Engineer: The target is a putative bacterial pterin-4-alpha-carbinolamine dehydratase, and the binder is a nanobody.

Target: MADKMDARQIKEALASLPGWRLNEAYTGIKGDKSPHDAIERAFDFPDFSAAWGFMNRCALEAEKGDHHPDWSNCYNQVVVRLTTHHCGGVSELDFALARRMNAFCNQR

Starting nanobody: QVQLQESGGGLVQPGGSLRLSCIASGRTFILSHMGWFRQVPGKERTFVSGIVWGLDYTYYVNSVKGRFTISRDRAKNTVYLQMNSLKPEDTAVYYCAAKEHGREDLYWGQGTQVTVSS

A model of the two together, with the target as the first chain:
Amino acid sequence: MADKMDARQIKEALASLPGWRLNEAYTGIKGDKSPHDAIERAFDFPDFSAAWGFMNRCALEAEKGDHHPDWSNCYNQVVVRLTTHHCGGVSELDFALARRMNAFCNQR
Amino acid sequence: QVQLQESGGGLVQPGGSLRLSCIASGRTFILSHMGWFRQVPGKERTFVSGIVWGLDYTYYVNSVKGRFTISRDRAKNTVYLQMNSLKPEDTAVYYCAAKEHGREDLYWGQGTQVTVSS
């Protein structure tokens, strides 16, 4: 239910979104999708418990918005990629979740 | 399982304002997003604005940012589209749309005509 953003729109939105970058050749978490736009960030935490707590808060937010990340966790690191599959790229819904993830990351 | 009913369309001069309403009924607890699309004769429906039902998040197509505002009244299961600074290119049939959680198909209203003309 959202339009695909073009590269100019994404770059403008990224200007106010610390830590995220555009990946124009994302192929899905398994590498099995045609290349498409995603925004991505790696988050680092003091330990696994902090990383897991962050992921749990993000998961609840994602479920409330009916918009879910492609992500992975290894010990204290969480790597997140956001894309809107039905539009074949990045939409404002990806930025909405990304802003919430930054907010959760900054909460101590 | 969800019914949508739009209202508030009409004829307005350039620079004018209109407020659209959409009432949702039926199994409205399954909805994750509501919003508005518009259609000009001979063209496909295009996205205008949406609101995430469970969060305070609104989103817009670029051409209406700063002019249109989507809002909701949860108690009435109603979504509004405040359309200000209307232009002739905003002339279209406006459709209310709703998304069921976990599904991509949309529920649609019947549409309401907005005409911006001198």
């Amino acid at each position: 239910m959202a339009d695909k953003m073009d590269a100019r729109q994404i770059k403008e939105a990224l200007a106010s979104l610390p830590g995220w970058r555009l990946n124009e050749a994302y192929t899905g978490i398994k590498g099995d999708k045609s290349p498409h736009d995603a925004i991505e960030r790696a988050f680092d935490f003091p330990d696994f418990s902090a990383a897991w707590g962050f992921m749990n808060r993000c998961a609840l937010e994602a479920e409330k918005g009916d918009h879910h990340p492609d992500w992975s966790n290894c010990y204290n690191q969480v790597v997140v990629r956001l894309t809107t599959h039905h539009c074949g790229g990045v939409s404002e819904l990806d930025f909405a979740l990304a802003r919430r993830m930054n907010a959760f990351c900054n909460q101590r | 399982q969800v019914q949508l009913q739009e209202s508030g369309g009409g004829l307005v001069q350039p620079g004018g304002s209109l407020r659209l309403s959409c009432i949702a009924s039926g199994r409205t607890f399954i909805l994750s997003h509501m919003g508005w699309f518009r259609q000009v004769p001979g063209k496909e429906r295009t996205f205008v604005s949406g609101i995430v039902w469970g969060l305070d998040y609104t989103y817009y197509v670029n051409s209406v940012k700063g002019r249109f505002t989507i809002s909701r009244d949860r108690a009435k299961n109603t979504v509004y589209l405040q359309m200000n600074s209307l232009k002739p290119e905003d002339t279209a049939v406006y459709y209310c749309a709703a998304k069921e959680h976990g599904r991509e198909d949309l529920y649609w209203g019947q549409g309401t005509q907005v005409t911006v003309s001198s």

Where is the site?

Analyst: It spans the target's N-terminus, a helix end and loop from Glu61 to His67, and a helical face from Glu92 to Arg100. Numbering is sequential along each chain, without an antibody scheme. All structures and binding effects here are computed, not measured.

Engineer: The template is the best design so far, initially the starting nanobody. What does H101R in CDR3 do?

Analyst: Predicted binding is greatly reduced. Arginine keeps histidine's hydrogen bond to the target's Glu63 backbone and adds a salt bridge to that residue, but loses packing against target Asp66. Contacts around the target's N-terminus also shift, so the cause is uncertain.

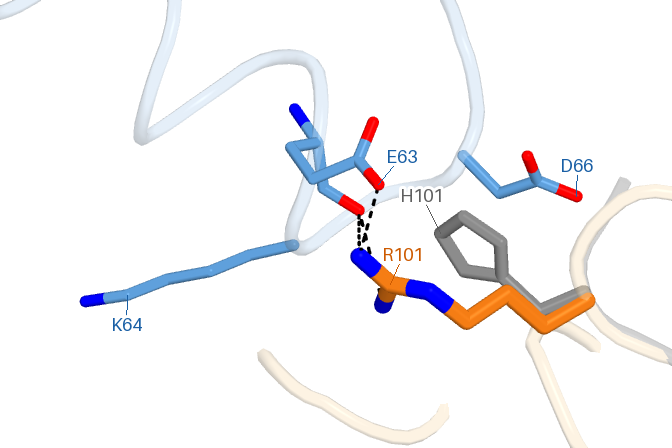
H101R beside target Glu63, Lys64 and Asp66, with the old side chain gray, the new one orange and target residues blue. Dashes in these pictures mark polar contacts in a single prediction; the text goes by what most predictions agree on, which may be fewer bonds.

Engineer: And G35D in CDR1?

Analyst: It sharply reduces predicted binding. The glycine only grazes target Met1, and the variant has no reliable placement on the target. There may be little room for a charged side chain here.

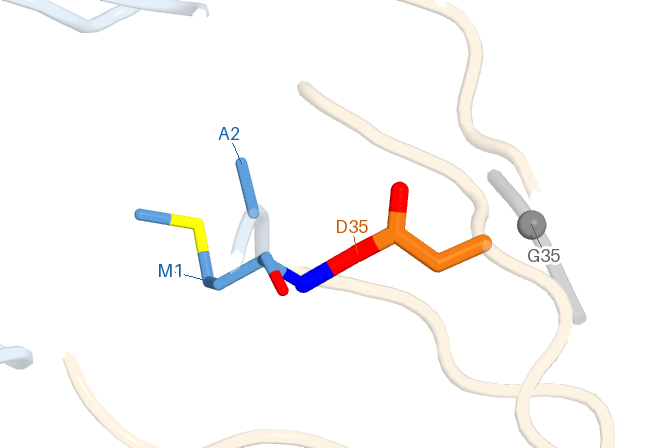
G35D with target Met1 and Ala2.

Engineer: What about G35P, V52L, K99L and G102L, across all three CDRs?

Analyst: Predicted binding falls steeply. In the template, Val52 rests against target Gly65, while Lys99 and the Gly102 backbone engage target Asp66. Leucine cannot keep the lysine's salt bridge, but without a dependable model of the complex, no single substitution can be blamed.

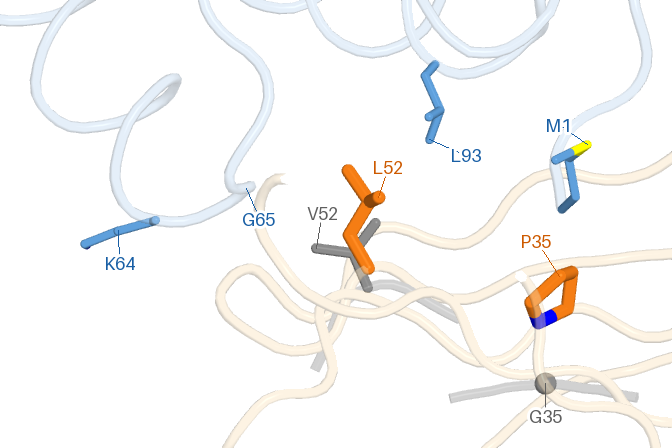
V52L and G35P with target Met1, Lys64, Gly65 and Leu93.

Engineer: How does S32T in CDR1 fare?

Analyst: The reduction in predicted binding is large. The serine touches and hydrogen-bonds to target Asp66. Threonine retains a hydroxyl, yet the variant cannot be placed reliably, leaving the loss unexplained.

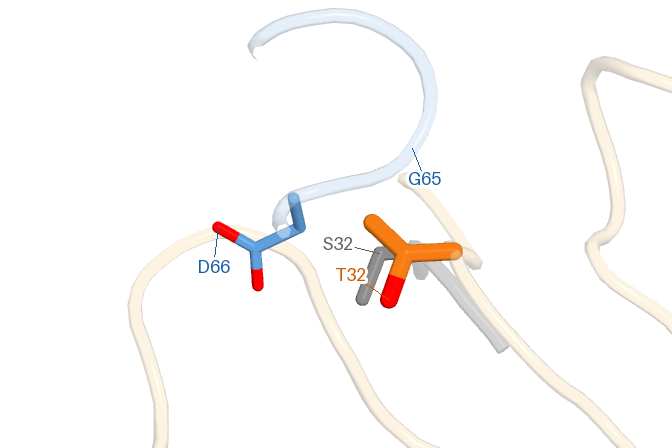
S32T with target Gly65 and Asp66.

Engineer: And S32N, L55P, T58I and H101S together?

Analyst: Predicted binding is strongly reduced. The template's Ser32, Leu55 and His101 between them contact target Glu63, Lys64 and Asp66, while its Thr58 has no steady partner. Disturbing several contacts at once may explain why no convincing complex emerges.

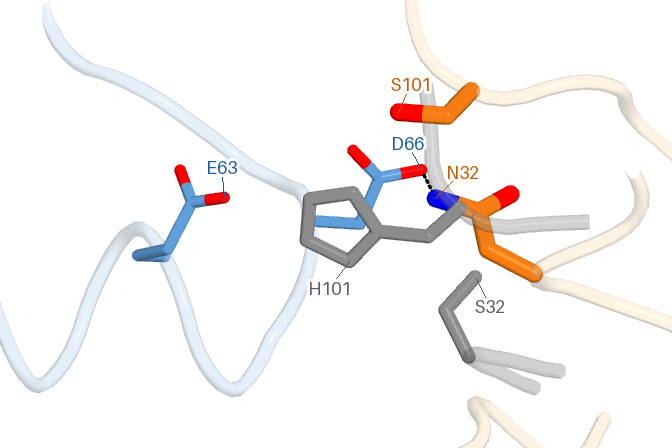
H101S and S32N with target Glu63 and Asp66.

Engineer: What of S32T with V52I, L55V and T58S in CDR2?

Analyst: This variant also has greatly reduced predicted binding, and its placement is uncertain. Each substitution is conservative, but three reshape side chains that meet target Lys64, Gly65 and Asp66, suggesting that similar chemistry need not preserve fit.

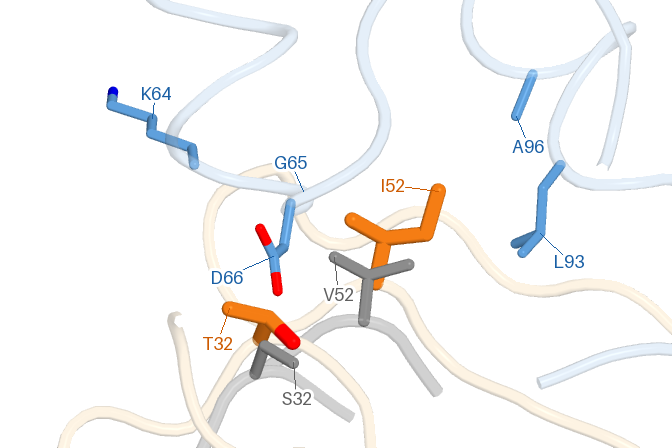
V52I and S32T with target Lys64, Gly65, Asp66 and Leu93.

Engineer: What does H33K in CDR1 do?

Analyst: Predicted binding is improved, and this variant becomes the template. Like histidine, lysine lies against target Met1 and Leu93 and hydrogen-bonds to the Gly65 backbone. It adds a salt bridge to target Asp66 and a hydrogen bond to that residue's backbone, which plausibly helps in this setting.

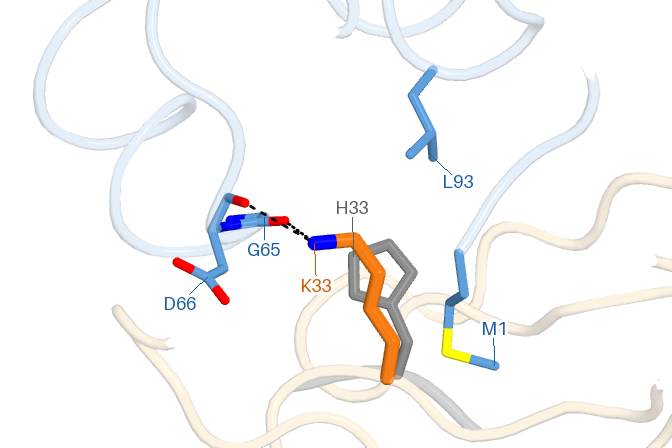
H33K with target Met1, Gly65, Asp66 and Leu93.

Engineer: And H101R on this template?

Analyst: It reduces predicted binding. Arginine preserves the hydrogen bond to the target's Glu63 backbone and the packing against Asp66, and gains a salt bridge to Glu63. These contacts do not explain the decline.

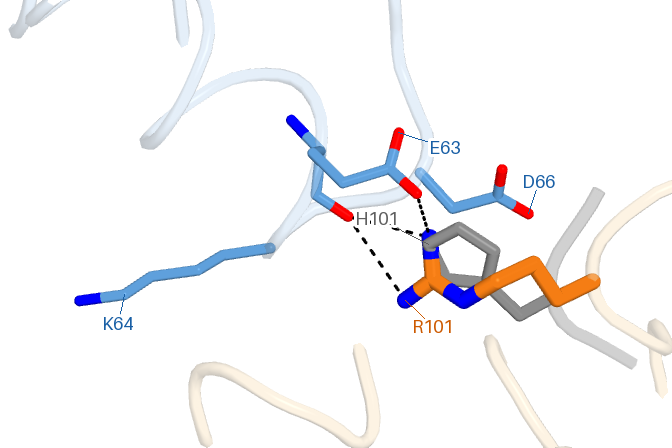
H101R with target Glu63, Lys64 and Asp66.

Engineer: How about Y57F in CDR2?

Analyst: Predicted binding is reduced. The ring still sits against target Ala96, but removing the hydroxyl eliminates hydrogen bonds to target Glu92 and Arg99, the likely cost.

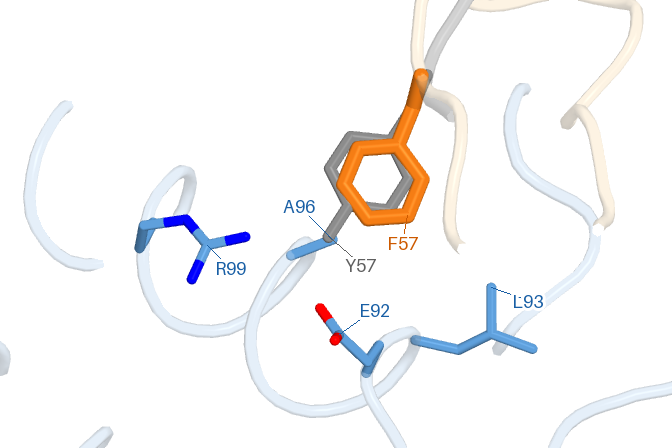
Y57F with target Glu92, Leu93, Ala96 and Arg99.

Engineer: And S32T, G35A, G54S and Y57F combined?

Analyst: Together they reduce predicted binding greatly. Binder Thr32 keeps the hydrogen bond to target Asp66, Ala35 only brushes target Met1, and Ser54 gains a hydrogen bond to the target's Lys64 backbone. However, both of the tyrosine's hydrogen bonds disappear, binder Phe37 loses its packing with target Met1, and binder His101 shifts its contacts. The blame cannot be apportioned.

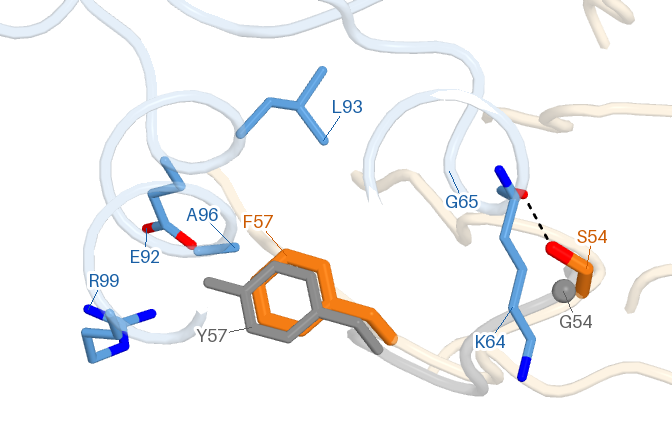
Y57F and G54S with target Lys64, Glu92, Ala96 and Arg99.

Engineer: What happens with L55W in CDR2?

Analyst: It improves predicted binding and joins H33K in the template. Leucine reaches only target Lys64 and Gly65. Tryptophan also lies against target Glu61, Ala96, Leu97 and Arg100, hydrogen-bonds to the Glu61 backbone, and bonds to Arg100 through its own backbone. Its broad ring probably helps by bridging the two helices.

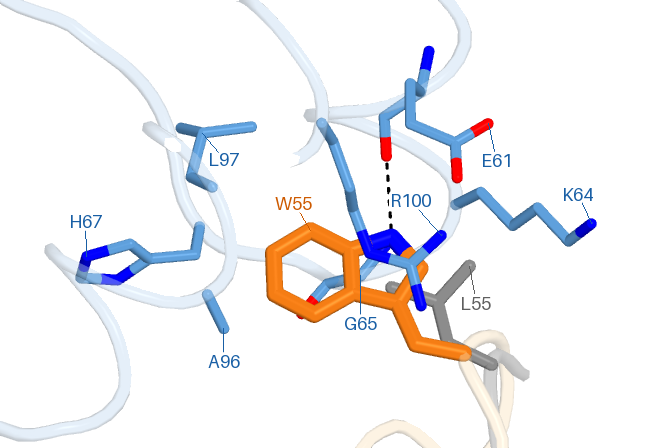
L55W with target Glu61, Lys64, Ala96, Leu97 and Arg100.

Engineer: And K99R in CDR3?

Analyst: Predicted binding is essentially unchanged, so the template keeps lysine. The salt bridge to target Asp66 gives way to glancing contacts with target Met1, Asp66 and His86, suggesting that this bridge is dispensable here.

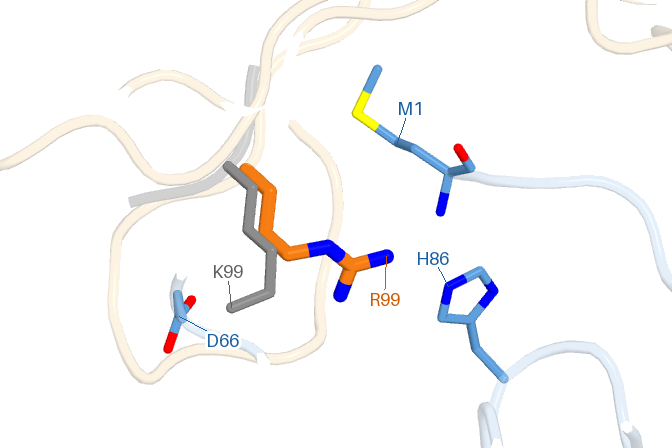
K99R with target Met1, Asp66 and His86.

Engineer: What about D105E, also in CDR3?

Analyst: It leaves predicted binding about the same and is not kept. Neither acidic side chain contacts the target steadily. Binder Trp55 loses its backbone hydrogen bond to target Arg100 at no apparent cost.

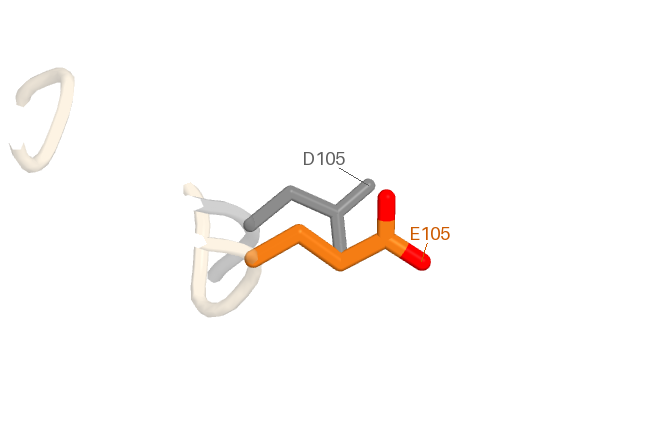
D105E, with no target residue close enough to draw.

Engineer: How do I30G, K33H, W53L and H101R fare together?

Analyst: Predicted binding is improved, and all four enter the template. Binder positions 30 in CDR1 and 53 in CDR2 have no steady target contact before or after. The restored His33 gives up the bonds to target Asp66 and rests against target Met1. Binder Arg101 adds a salt bridge to target Glu63 and a hydrogen bond to the target's Lys64 backbone. H101R alone is unfavorable on earlier templates, so context seems to matter, and no substitution earns sole credit.

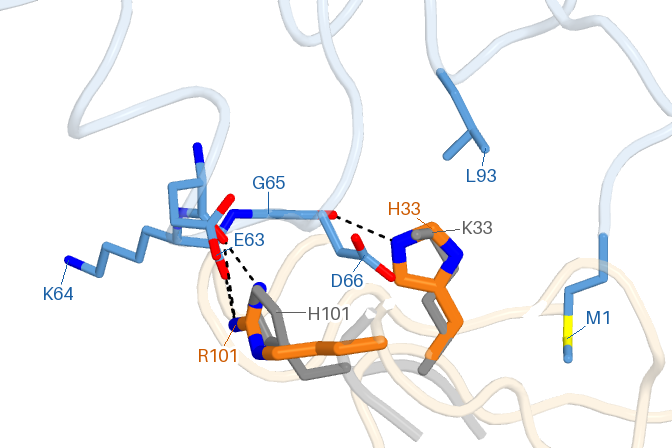
K33H and H101R with target Met1, Glu63, Lys64 and Asp66.

Engineer: What does H33K do now?

Analyst: Predicted binding is roughly unchanged, and histidine stays. Lysine regains the bonds to target Asp66 and touches target Leu93, but loses packing with target Met1. Its earlier advantage apparently depends on the surrounding sequence.

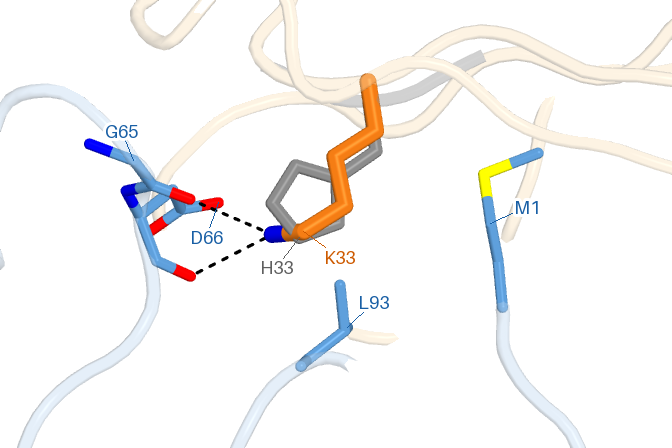
H33K with target Met1, Gly65, Asp66 and Leu93.

Engineer: And H33K with W55L, R101G and L106D?

Analyst: Predicted binding drops sharply. Binder Lys33 bonds to target Asp66 again, but Leu55 no longer bridges the helices, Gly101 loses the bonds to target Glu63 and Lys64, and Asp106 in CDR3 gives up leucine's packing against target Met1. Any of these losses could contribute.

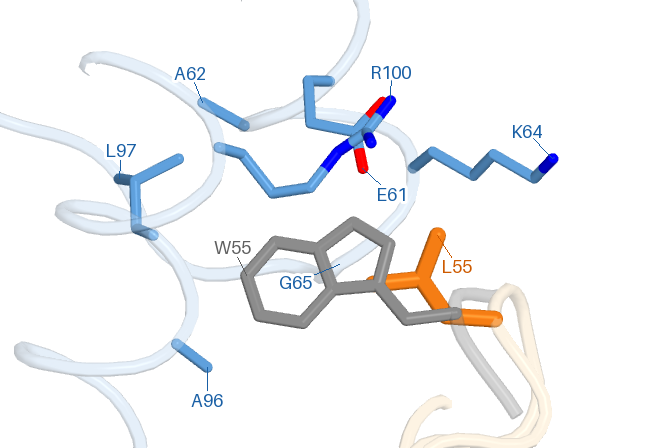
W55L with target Glu61, Lys64, Ala96, Leu97 and Arg100.

Engineer: How about Y59K in CDR2?

Analyst: It greatly reduces predicted binding. Lysine keeps the hydrogen bond to the target's Met1 backbone and the contacts with target Glu92 and Leu93, but loses that with Ala2. A flexible chain probably fills this space less well than an aromatic ring.

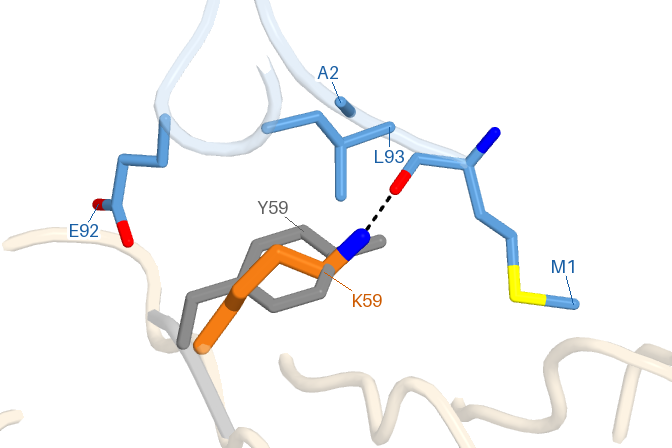
Y59K with target Met1, Ala2, Glu92 and Leu93.

Engineer: And W55L by itself?

Analyst: Predicted binding is greatly reduced. Leucine retains only target Lys64 and Gly65, losing Glu61, Ala96, Leu97 and Arg100. This single reversal supports the inference that tryptophan's reach matters.

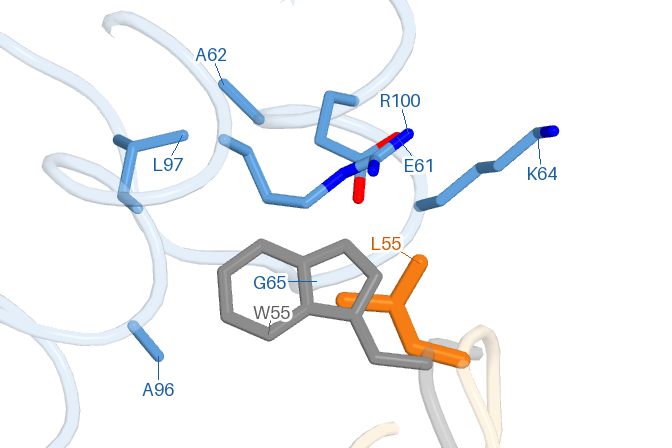
W55L with target Glu61, Lys64, Gly65, Ala96, Leu97 and Arg100.

Engineer: Which design is best overall?

Analyst: The one carrying I30G, W53L, L55W and H101R. Its predicted binding is greatly improved over the start, and its interface is modelled with confidence.

Final nanobody: QVQLQESGGGLVQPGGSLRLSCIASGRTFGLSHMGWFRQVPGKERTFVSGIVLGWDYTYYVNSVKGRFTISRDRAKNTVYLQMNSLKPEDTAVYYCAAKERGREDLYWGQGTQVTVSS

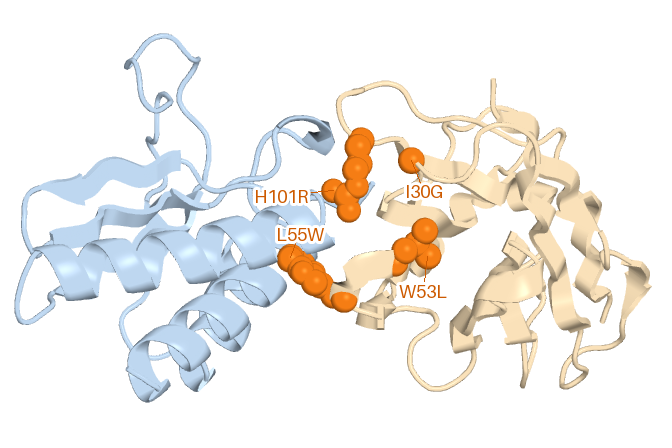
The final complex, with the target pale blue, the binder pale orange and side chains that differ from the start as orange spheres.

Engineer: So what does this target want from a binder?

Analyst: The predictions favor an aromatic CDR2: Trp55 spanning the two helices, Tyr57 offering its hydroxyl to target Glu92 and Arg99, and Tyr59 lying between the target's N-terminus and Leu93. The binder's hydrophobic Phe37, Phe47 and Leu106 surround target Met1.

Along target Glu63 to Asp66, they favor polar or basic binder residues: serine at 32, histidine or lysine at 33, and lysine or arginine at 99. Arginine at 101 is favored only alongside its accompanying substitutions.

They disfavor leucine at binder position 55, phenylalanine at 57, lysine at 59, threonine at 32 and aspartate in place of Gly35. An extra salt bridge alone does not reliably improve predicted binding.